# Editing a nanobody against a relaxase domain

The target is a relaxase/mobilization nuclease domain-containing protein from Gammaproteobacteria.

Target sequence: MDYLLNKPDDTAQILQGDPRLSQSIADSLYFNNTYTAGCLSFEESDLPEIQKREIMARFEKAMFAGLEPEQYNIAWVQHTDKGRLELNFVIPNVEMTSGKRLQP

Starting nanobody, numbered straight along the chain: QVQLQESGGGLVQAGGSLRLSCAASGNTLSDYPVGWYRQAPGKEREFVAGIVDDLKAYADSVKGRFTISRDNAKNTVYLQMNSLKPEDTAVYYCAAGEAFNNPDYWGQGTQVTVSS

Here is the predicted structure of the unmutated complex.
């Protein structure tokens, strides 16, 4: 989590969700591999905001097929510190309504 | 019906590189999300990298070191692994399906061993 938020030059921007909440959810879990963290990498330095929202939605649909939005938690943080757009995500590995393991 | 075959694994020293290939027979991979996963002994299988259409996703543990790509003419997805570390040691699997969270097809796996 610290990598996502500990950027000293404003190149990290929360786009959706709450990364601290996602961390707290993951920290509350009793099993191994409590979260999944990764990024979508692009060759472009940036994209229009509506396109970013569409991309995040397409990824969530592919990642969480068969689940309603209240069944999962995800946070998105944008990084641009390498001159290319990265959309970083963190997903607690829990199905939110049952509390059972969710392995994306 | 799709059959997936991984290749390119092996033994490599830390700091080295390997390229894994996932070749498909049957239907084309271009219509599917395709992911690479790995499993070390005694650990759960974990996501490594995925490609869907033009979107490329990477786990934090490998971003900046691994690159996923697709060659539709060869019906093959690649995982270029650079700057390898001993903790990358695992059996690497490719998988394909309509969603990453429940792939329909899995390869048999290829062993990658990174010595220090």
């Amino acid at each position: 989590m610290d990598y996502l938020l500990n950027k000293p030059d404003d190149t990290a921007q929360i786009l959706q969700g709450d990364p601290r909440l996602s961390q707290s959810i993951a920290d509350s879990l009793y099993f191994n591999n409590t979260y999944t963290a990764g990024c979508l990498s692009f060759e472009e330095s940036d994209l229009p905001e509506i396109q970013k929202r569409e991309i995040m939605a397409r990824f969530e649909k592919a990642m969480f097929a068969g689940l309603e939005p209240e069944q999962y938690n995800i946070a998105w943080v944008q990084h641009t510190d390498k001159g290319r757009l990265e959309l970083n995500f963190v997903i607690p590995n829990v199905e939110m309504t049952s509390g059972k393991r969710l392995q994306p | 019906q799709v059959q997936l075959q991984e290749s390119g694994g092996g033994l490599v020293q830390a700091g080295g590189s390997l390229r894994l290939s996932c070749a498909a027979s049957g239907n084309t991979l271009s219509d599917y999300p395709v992911g690479w996963y790995r499993q070390a002994p005694g650990k759960e299988r974990e996501f490594v990298a995925g490609i869907v259409d033009d979107l490329k996703a990477y786990a934090d543990s490998v971003k900046g070191r691994f690159t996923i790509s697709r060659d539709n003419a060869k019906n093959t997805v690649y995982l270029q692994m650079n700057s390898l570390k001993p903790e990358d040691t695992a059996v690497y699997y490719c998988a394909a399906g309509e969603a990453f969270n429940n792939p329909d097809y899995w390869g048999q796996g290829t062993q990658v061993t990174v010595s220090s």

Every structure and every binding effect in what follows is computed; nothing here has been measured.

## CDR2 against the helix and the neighboring strand

We begin in CDR2, with Leu55Ala. In the starting nanobody, which is our first parent sequence, the binder's Leu55 rests against three target residues: Phe42, Ile55 and Arg58. Alanine keeps only a stub of that side chain. What does this edit do to the binder's hold on the target? The prediction is much looser, and the parent sequence stays as it is. The model can't settle on a placement it trusts for this mutant, so there are no new contacts to read. A likely reason is size: alanine is probably too short to fill the space leucine occupies.

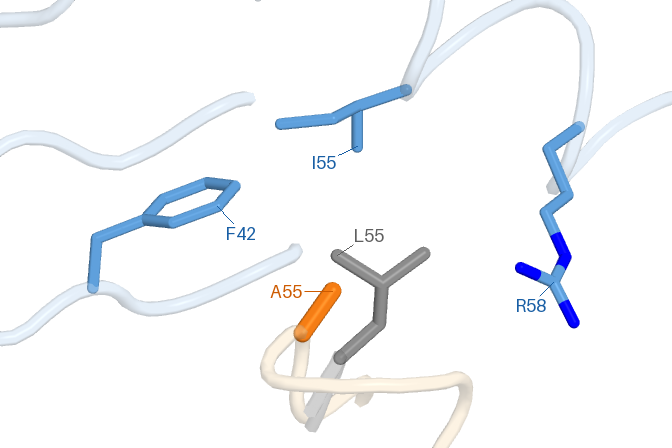
Leu55Ala, with the old side chain in gray, the new one in orange, and the target's Phe42, Ile55 and Arg58 in blue. These views use one predicted model apiece and draw its polar contacts as dashes; a bond that most other predictions lack is treated as absent in the text.

The next mutant changes the same residue in the same parent sequence: Leu55Asp. Leucine's contacts are again the target's Phe42, Ile55 and Arg58, two greasy residues and one positive one. Aspartate is shorter than leucine and carries a negative charge. In the event of Leu55Asp, affinity for the target will probably decrease, and by a lot. The parent sequence stands. Once more the model offers no reliable placement. Arg58 might have welcomed a negative charge, but our inference is that this doesn't repay the loss of a greasy side chain beside Phe42 and Ile55.

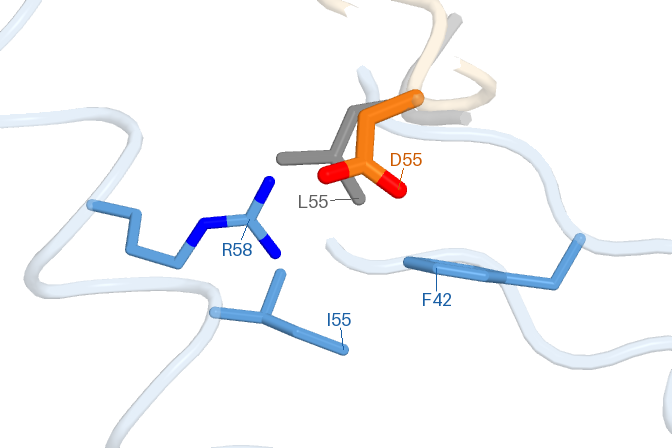
Leu55Asp laid onto the earlier design's pose, with the target's Phe42, Ile55 and Arg58.

Two positions back in CDR2 is the binder's Asp53, which forms a salt bridge with the target's Arg58. The edit is Asp53Asn, which keeps nearly the same size and shape but removes the negative charge. Within the binder, the Asp53Asn change is predicted to decrease affinity for the target, again by a large margin, so we keep the parent sequence. No trustworthy pose comes back for this mutant either. The simplest inference is electrostatic: a neutral asparagine can't form a salt bridge with Arg58.

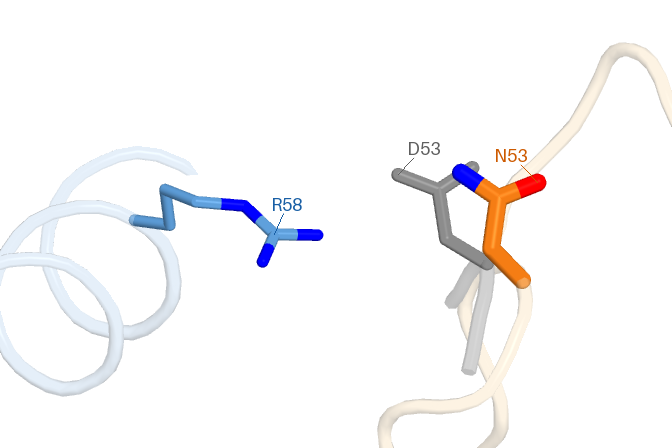
Asp53Asn laid onto the earlier design's pose, with the target's Arg58.

Now the far end of CDR2, and Tyr58Leu. The binder's Tyr58 pairs with the target's Cys39 through a backbone-to-backbone hydrogen bond, and its side chain lies against Cys39 and Ser41. For Tyr58Leu, the change in binding is a predicted increase. This edit is carried forward, and the mutant becomes the parent sequence.

Leu58 keeps the backbone hydrogen bond but no longer packs on Cys39 or Ser41. Elsewhere, the binder's Val52 now rests on the target's Ala62, while the side chain of the binder's Asn101 gives up a hydrogen bond to the backbone of Ala65. The local contacts shrink, so they don't explain the gain. What they do suggest is that the tyrosine ring isn't essential here, as the backbone pairing survives without it.

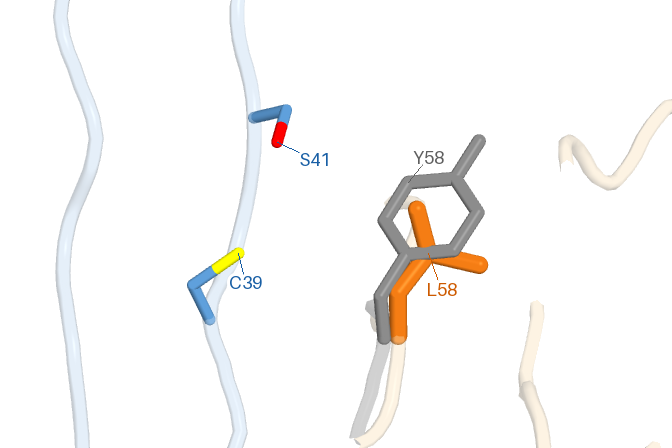
Tyr58Leu, with the target's Cys39 and Ser41.

## CDR3 and CDR2 around Phe59

We cross to CDR3. The binder's Phe100 lies against the target's Phe59, Ala62 and Met63, and it shares a backbone-to-backbone hydrogen bond with Ala62. The edit is Phe100Tyr, which keeps the aromatic ring and adds a hydroxyl. Does the mutant hold the target tighter or looser? Looser, says the prediction, and the parent sequence is unchanged. Tyr100 keeps the backbone hydrogen bond and the packing on Met63, but loses its packing on Phe59 and Ala62. Probably the polar hydroxyl is poorly suited to such greasy surroundings.

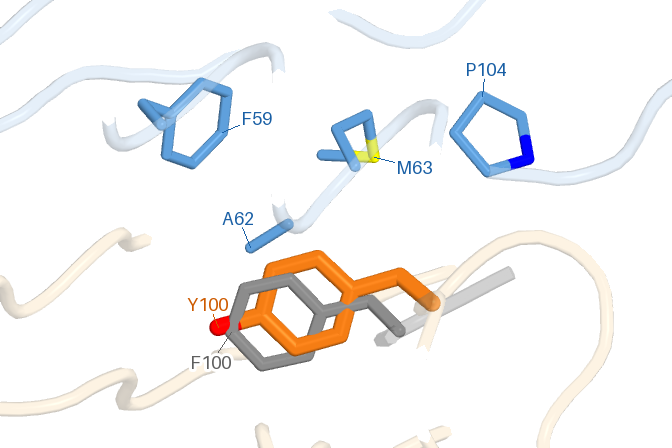
Phe100Tyr, with the target's Phe59, Ala62, Met63 and Pro104.

The next mutant carries two edits at once, Ala57Gly + Glu98Lys. In CDR2, the binder's Ala57 packs on the target's Phe59. In CDR3, Glu98 only skims Ala62. So one edit removes a small side chain, and the other swaps a negative charge for a positive one. In the event of Ala57Gly + Glu98Lys, affinity for the target will probably decrease, and neither edit is kept.

Gly57 no longer packs on Phe59 and lies only lightly near Cys39 and Leu40. Lys98 stays at the margin, close to Ala62 and Ala65. Losing alanine's methyl group from Phe59 may contribute, but with the edits made together we can't divide the blame.

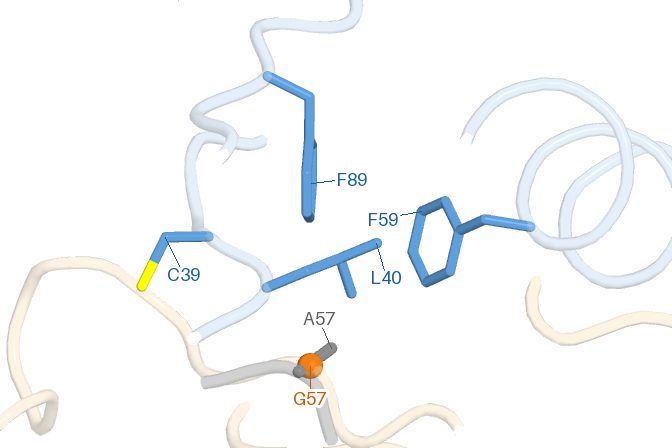
Ala57Gly, with the target's Cys39, Leu40, Phe59 and Phe89.

Back to the binder's Leu55, which still packs on the target's Phe42, Ile55 and Arg58. This time the edit is Leu55Val, greasy like leucine but shorter. Within the binder, Leu55Val is expected to decrease affinity for the target, and the parent sequence holds.

Val55 touches Leu40 and Ile55 but loses Phe42 and Arg58. There are gains further off: the binder's Asn101 packs on Phe64, and its side chain hydrogen-bonds to the backbone of Ala65. Val52, however, drops its contact with Ala62. Our inference is that being greasy isn't enough at position 55, and that valine is too short to cover what leucine covers.

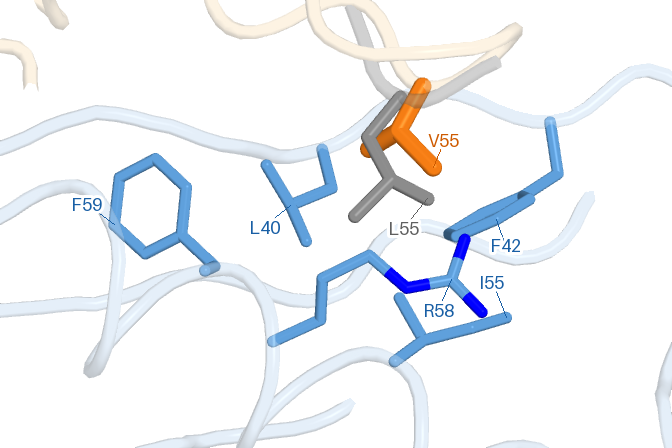
Leu55Val, with the target's Leu40, Phe42, Ile55, Arg58 and Phe59.

## The tip of CDR3 against Met63 and its neighbors

We return to the binder's Phe100, with the same contacts as before: packing on the target's Phe59, Ala62 and Met63, and the backbone hydrogen bond with Ala62. The edit is Phe100Leu, which trades the ring for a smaller, branched, greasy side chain. For Phe100Leu, the predicted change in binding is an increase, and the edit joins the parent sequence.

Leu100 keeps the backbone hydrogen bond and the packing on Met63. Next door, the binder's Asn101 gains a backbone-to-backbone hydrogen bond with Met63. Notice that leucine loses Phe59 and Ala62 just as tyrosine did, so those contacts can't separate the two mutants. Polarity might: leucine is smaller than phenylalanine and, unlike tyrosine, adds no hydroxyl.

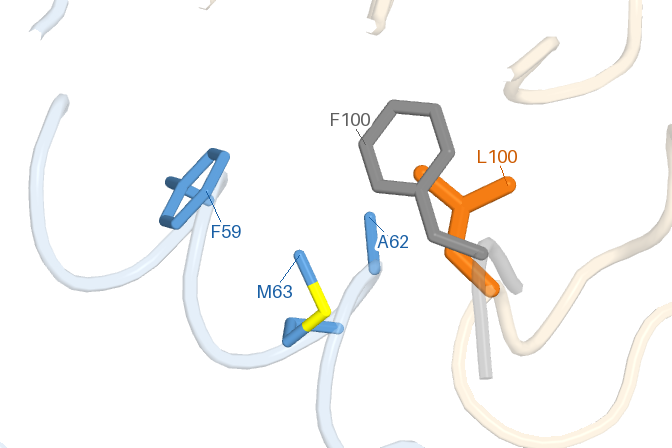
Phe100Leu, with the target's Phe59, Ala62 and Met63.

One residue along is the binder's Asn101. It has that backbone-to-backbone hydrogen bond with Met63, a second hydrogen bond from its side chain to Met63's backbone, and packing on Met63 and the target's Leu102. The edit is Asn101Ile, exchanging a polar side chain for a greasy one. The binder's hold on the target becomes, by prediction, tighter, and Asn101Ile is carried forward.

Ile101 keeps the backbone pairing, gives up the side-chain hydrogen bond, and packs on Met63, Phe64, Leu102 and Gln103. Around it, the binder's Tyr37 reaches Pro104, Leu55 reaches Phe59, and Glu44's packing moves from Arg101 to Asn32. Isoleucine probably suits this largely greasy patch better than a polar amide does.

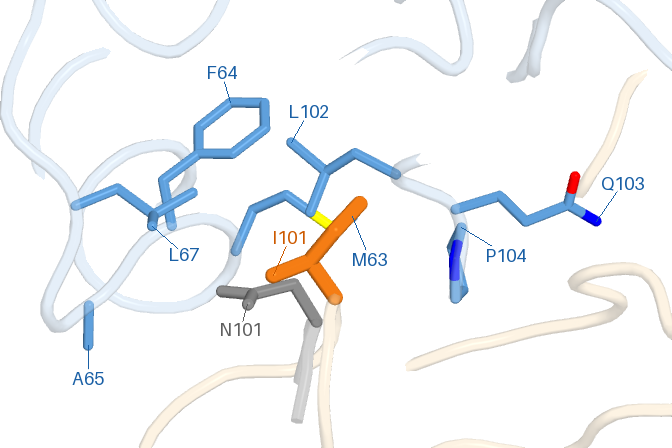
Asn101Ile, with the target's Met63, Phe64, Ala65, Leu67, Leu102, Gln103 and Pro104.

Now Glu98Trp, on its own. The binder's Glu98 has only glancing contact with the target's Ala62 and Ala65, and tryptophan is far larger. In the event of Glu98Trp, affinity for the target will probably stay put, and the parent sequence keeps its glutamate. Trp98 grazes Lys61 as well as Ala62 and Ala65, but settles firmly on none of them. Size alone, it seems, doesn't create a useful contact at this edge.

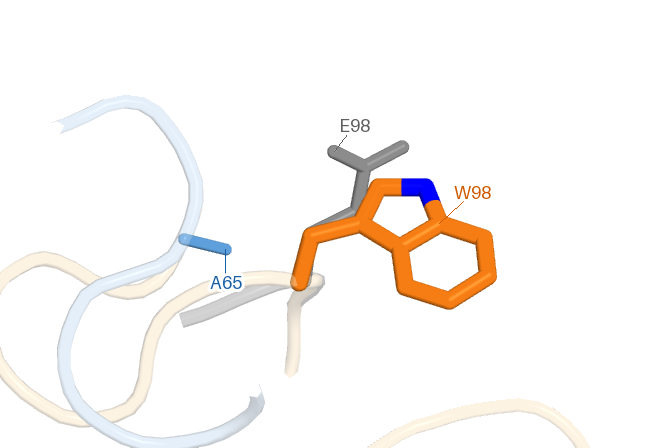
Glu98Trp, with the target's Ala65.

## CDR2 again, with the outer loops

In the current parent sequence, the binder's Leu55 packs on the target's Ile55, Arg58 and Phe59. Having seen shorter side chains here, we now try a bigger one: Leu55Phe. Within the binder, this change is predicted to decrease affinity for the target, and the drop is large. Leucine stays.

Phe55 actually keeps all three contacts and adds Leu40. Elsewhere, the binder's Pro33 loses Ala62, and Glu44's packing moves from Asn32 back to Arg101. The contacts don't account for so large a loss. Perhaps the bulky ring fits at a cost that a contact map doesn't show.

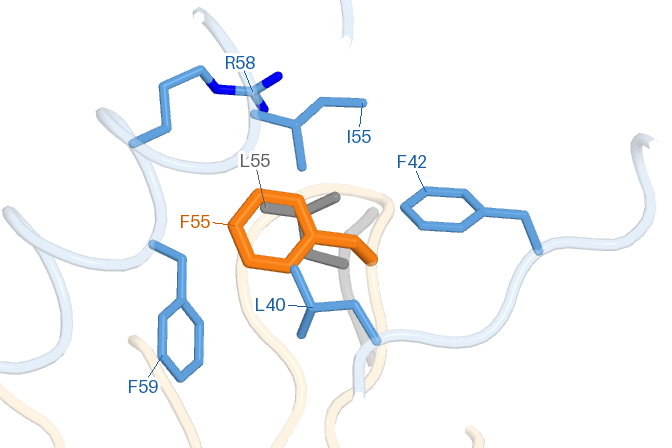
Leu55Phe, with the target's Leu40, Phe42, Ile55, Arg58 and Phe59.

Another double mutant follows: Tyr32Asn + Asn102Arg. The binder's Tyr32 is in CDR1 and Asn102 in CDR3, and neither has a lasting contact with the target. For Tyr32Asn + Asn102Arg, the change in binding is a predicted increase, and both edits enter the parent sequence.

Asn32 still makes no lasting contact. Arg102 now packs on the target's Leu102, while the binder's Ile101 loses Phe64. The longer arginine side chain may help by reaching Leu102, but no mutant tests either edit alone, so the credit remains shared.

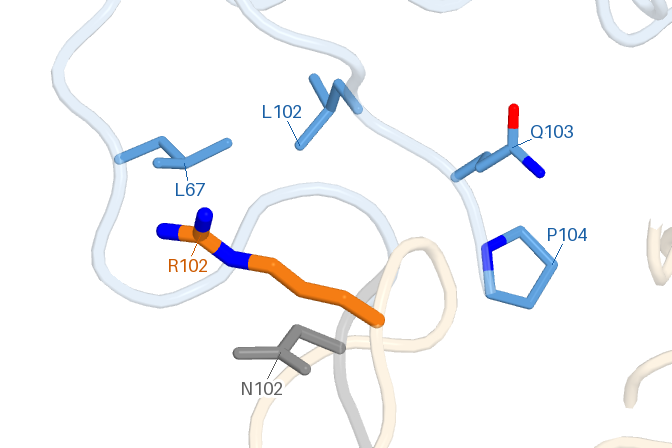
Asn102Arg, with the target's Leu67, Leu102, Gln103 and Pro104.

The next pair is Leu55Gln + Ala59Val. The binder's Leu55 packs on the target's Ile55, Arg58 and Phe59, and Ala59 passes close to Ala37 and Gly38. Tighter or looser? Much looser, according to the prediction, and neither edit is retained.

Gln55 keeps only Ile55. Val59 remains a light neighbor of Thr36, Ala37 and Gly38. The binder's Ile101 regains Phe64, but Arg45 loses its backbone hydrogen bond to Asn33, and Phe47 loses Thr36. A polar side chain at position 55 is a plausible cause, though the pair leaves valine's share unknown.

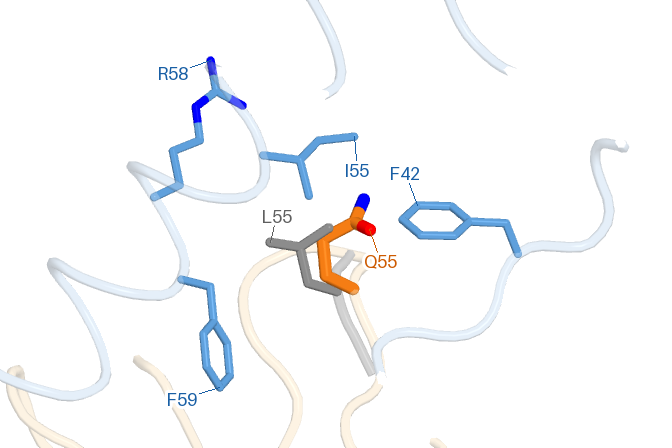
Leu55Gln, with the target's Phe42, Ile55, Arg58 and Phe59.

Position 59 then gets a mutant to itself, Ala59Gln. The binder's Ala59 is still just a close neighbor of the target's Ala37 and Gly38. In the event of Ala59Gln, affinity for the target will probably stay put, and alanine remains in the parent sequence. Gln59 has the same two light contacts. The longer polar side chain apparently finds nothing new to hold, and does no evident harm.

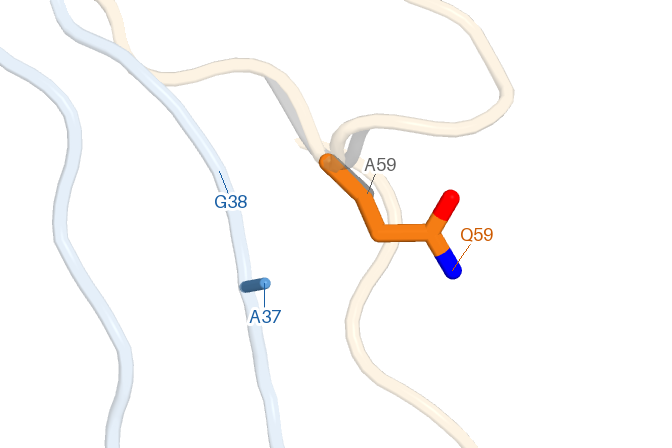
Ala59Gln, with the target's Ala37 and Gly38.

Next comes Lys56Thr + Ala57Pro. The binder's Lys56 lies loosely by the target's Cys39, Leu40 and Ser41, while Ala57 packs on Phe59 and Phe89. Within the binder, this pair of changes is predicted to decrease affinity for the target, so both are set aside.

Thr56 stays near Cys39 and Leu40. Pro57 keeps both phenylalanines and adds Leu40. Farther away, the binder's Asp60 gains Gly38, and Ile101 gains Phe64 and Gln103, but Leu55 loses the target's Ile55. That last loss may outweigh the gains; the contacts alone don't settle it, nor do they tell the two edits apart.

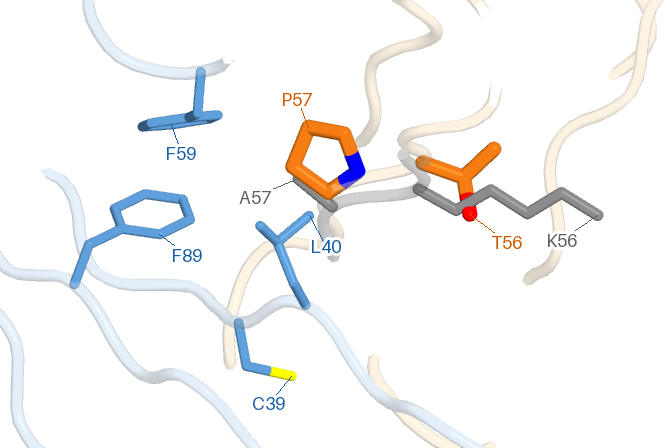
Lys56Thr + Ala57Pro, with the target's Cys39, Leu40, Phe59 and Phe89.

Leu55Phe now returns, in a parent sequence that has since gained Asn32 and Arg102. The binder's Leu55 packs, as before, on the target's Ile55, Arg58 and Phe59. For Leu55Phe in this setting, the change in binding is a predicted decrease, and leucine is kept. Phe55 holds Ile55 and Arg58 but loses Phe59. The loss is less severe than in the earlier background, though it points the same way. Phenylalanine's extra bulk again seems a poor match for this site.

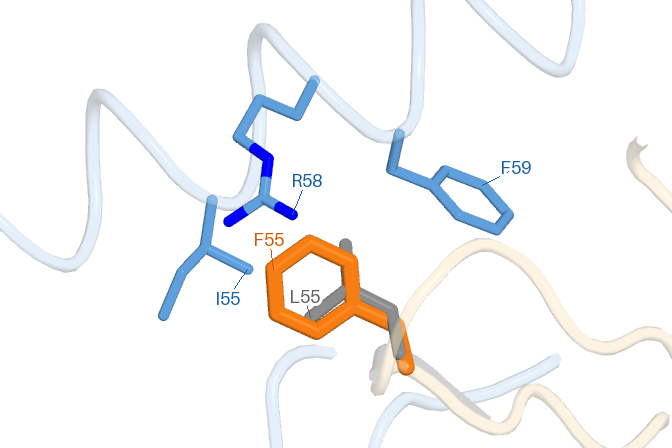
Leu55Phe in the later parent sequence, with the target's Ile55, Arg58 and Phe59.

## CDR3 beside the target's C-terminal end

Near the end of CDR3, the binder's Pro103 packs on the target's Pro104. The edit is Pro103Phe, from a compact ring to a large aromatic one. The binder's hold on the target is predicted to become much looser, and proline stays.

Phe103 has no lasting contact at all. The disturbance spreads: the binder's Glu44 loses its packing on Asn33, Arg45 loses its backbone hydrogen bond to Asn33, and Glu98 loses Ala65. The larger side chain probably doesn't fit where proline did.

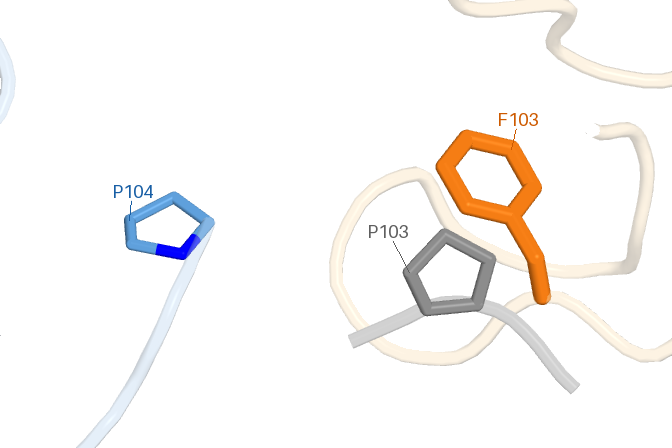
Pro103Phe, with the target's Pro104.

Then Ile101Trp. The binder's Ile101 pairs with the target's Met63 backbone to backbone, and packs on Met63 and Leu102. Tryptophan offers much more surface. In the event of Ile101Trp, affinity for the target will probably decrease, and the parent sequence keeps isoleucine.

Trp101 retains the backbone pairing, packs on Thr36, Met63, Phe64, Ile91 and Leu102, and adds a side-chain hydrogen bond to Leu102's backbone. The binder's Glu98 loses Ala65. With more contacts and a weaker prediction, the contacts clearly don't explain the result; the cost of placing such a bulky side chain is one possibility.

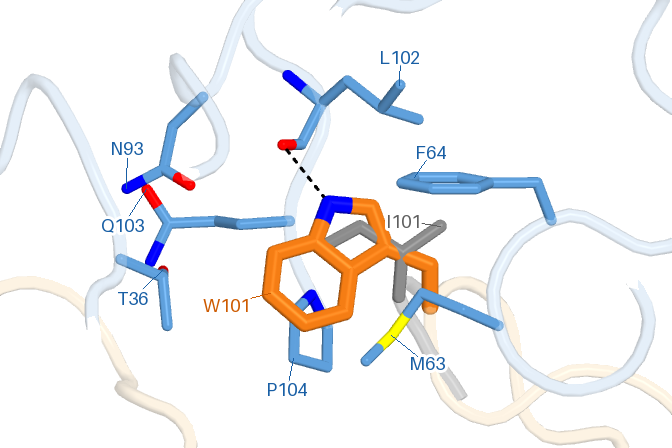
Ile101Trp, with the target's Thr36, Met63, Phe64, Asn93, Leu102, Gln103 and Pro104.

## The resulting nanobody and what this target wants

The best design overall is the parent sequence we have just kept. It differs from the start by Tyr32Asn, Tyr58Leu, Phe100Leu, Asn101Ile and Asn102Arg, and its predicted binding is far better than the starting nanobody's.

Final nanobody: QVQLQESGGGLVQAGGSLRLSCAASGNTLSDNPVGWYRQAPGKEREFVAGIVDDLKALADSVKGRFTISRDNAKNTVYLQMNSLKPEDTAVYYCAAGEALIRPDYWGQGTQVTVSS

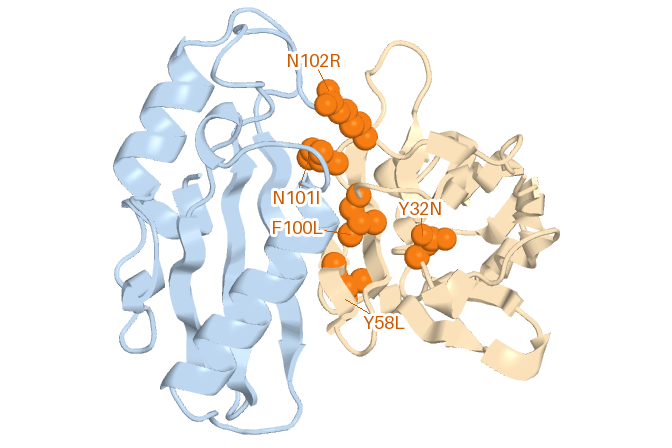
The whole final complex, with the target in pale blue, the binder in pale orange, and the side chains that differ from the start as orange spheres.

So what do the predictions favor? At binder position 55, leucine, facing the target's Ile55, Arg58 and Phe59. Alanine and valine are too short, aspartate is charged, and phenylalanine does worse in both backgrounds. Glutamine also fails, though only alongside Ala59Val.

At position 100, use a greasy side chain without a hydroxyl, with leucine preferred to phenylalanine. At 101, isoleucine is favored over both polar asparagine and bulky tryptophan, beside Met63 and Leu102. At 103, keep the compact proline against Pro104. At 58, leucine is preferred to tyrosine, while the backbone bond to Cys39 persists.

Charge matters too. Asp53 looks important opposite Arg58, but it is tested only in the starting nanobody, and that salt bridge isn't among the final model's contacts. The final model does pair the binder's Glu44 with Arg101 and its Lys63 with Glu86. No mutant tests those two, so preserving them is a sensible precaution rather than a demonstrated need.

Some advice stays tentative. Arginine at 102 may help by packing on Leu102, but it arrives together with Tyr32Asn. Alanine at 57 is the safer choice beside Phe59 and Phe89, though glycine and proline were each tried only with a second edit. Positions 59 and 98 offer little: glutamine and tryptophan, respectively, leave the prediction about where it was.

The broad lesson is to match greasy side chains to the target's greasy patches at the right size, keep the backbone pairing with Cys39, Ala62 and Met63, and avoid assuming that a larger side chain, or a longer list of contacts, means a stronger binder.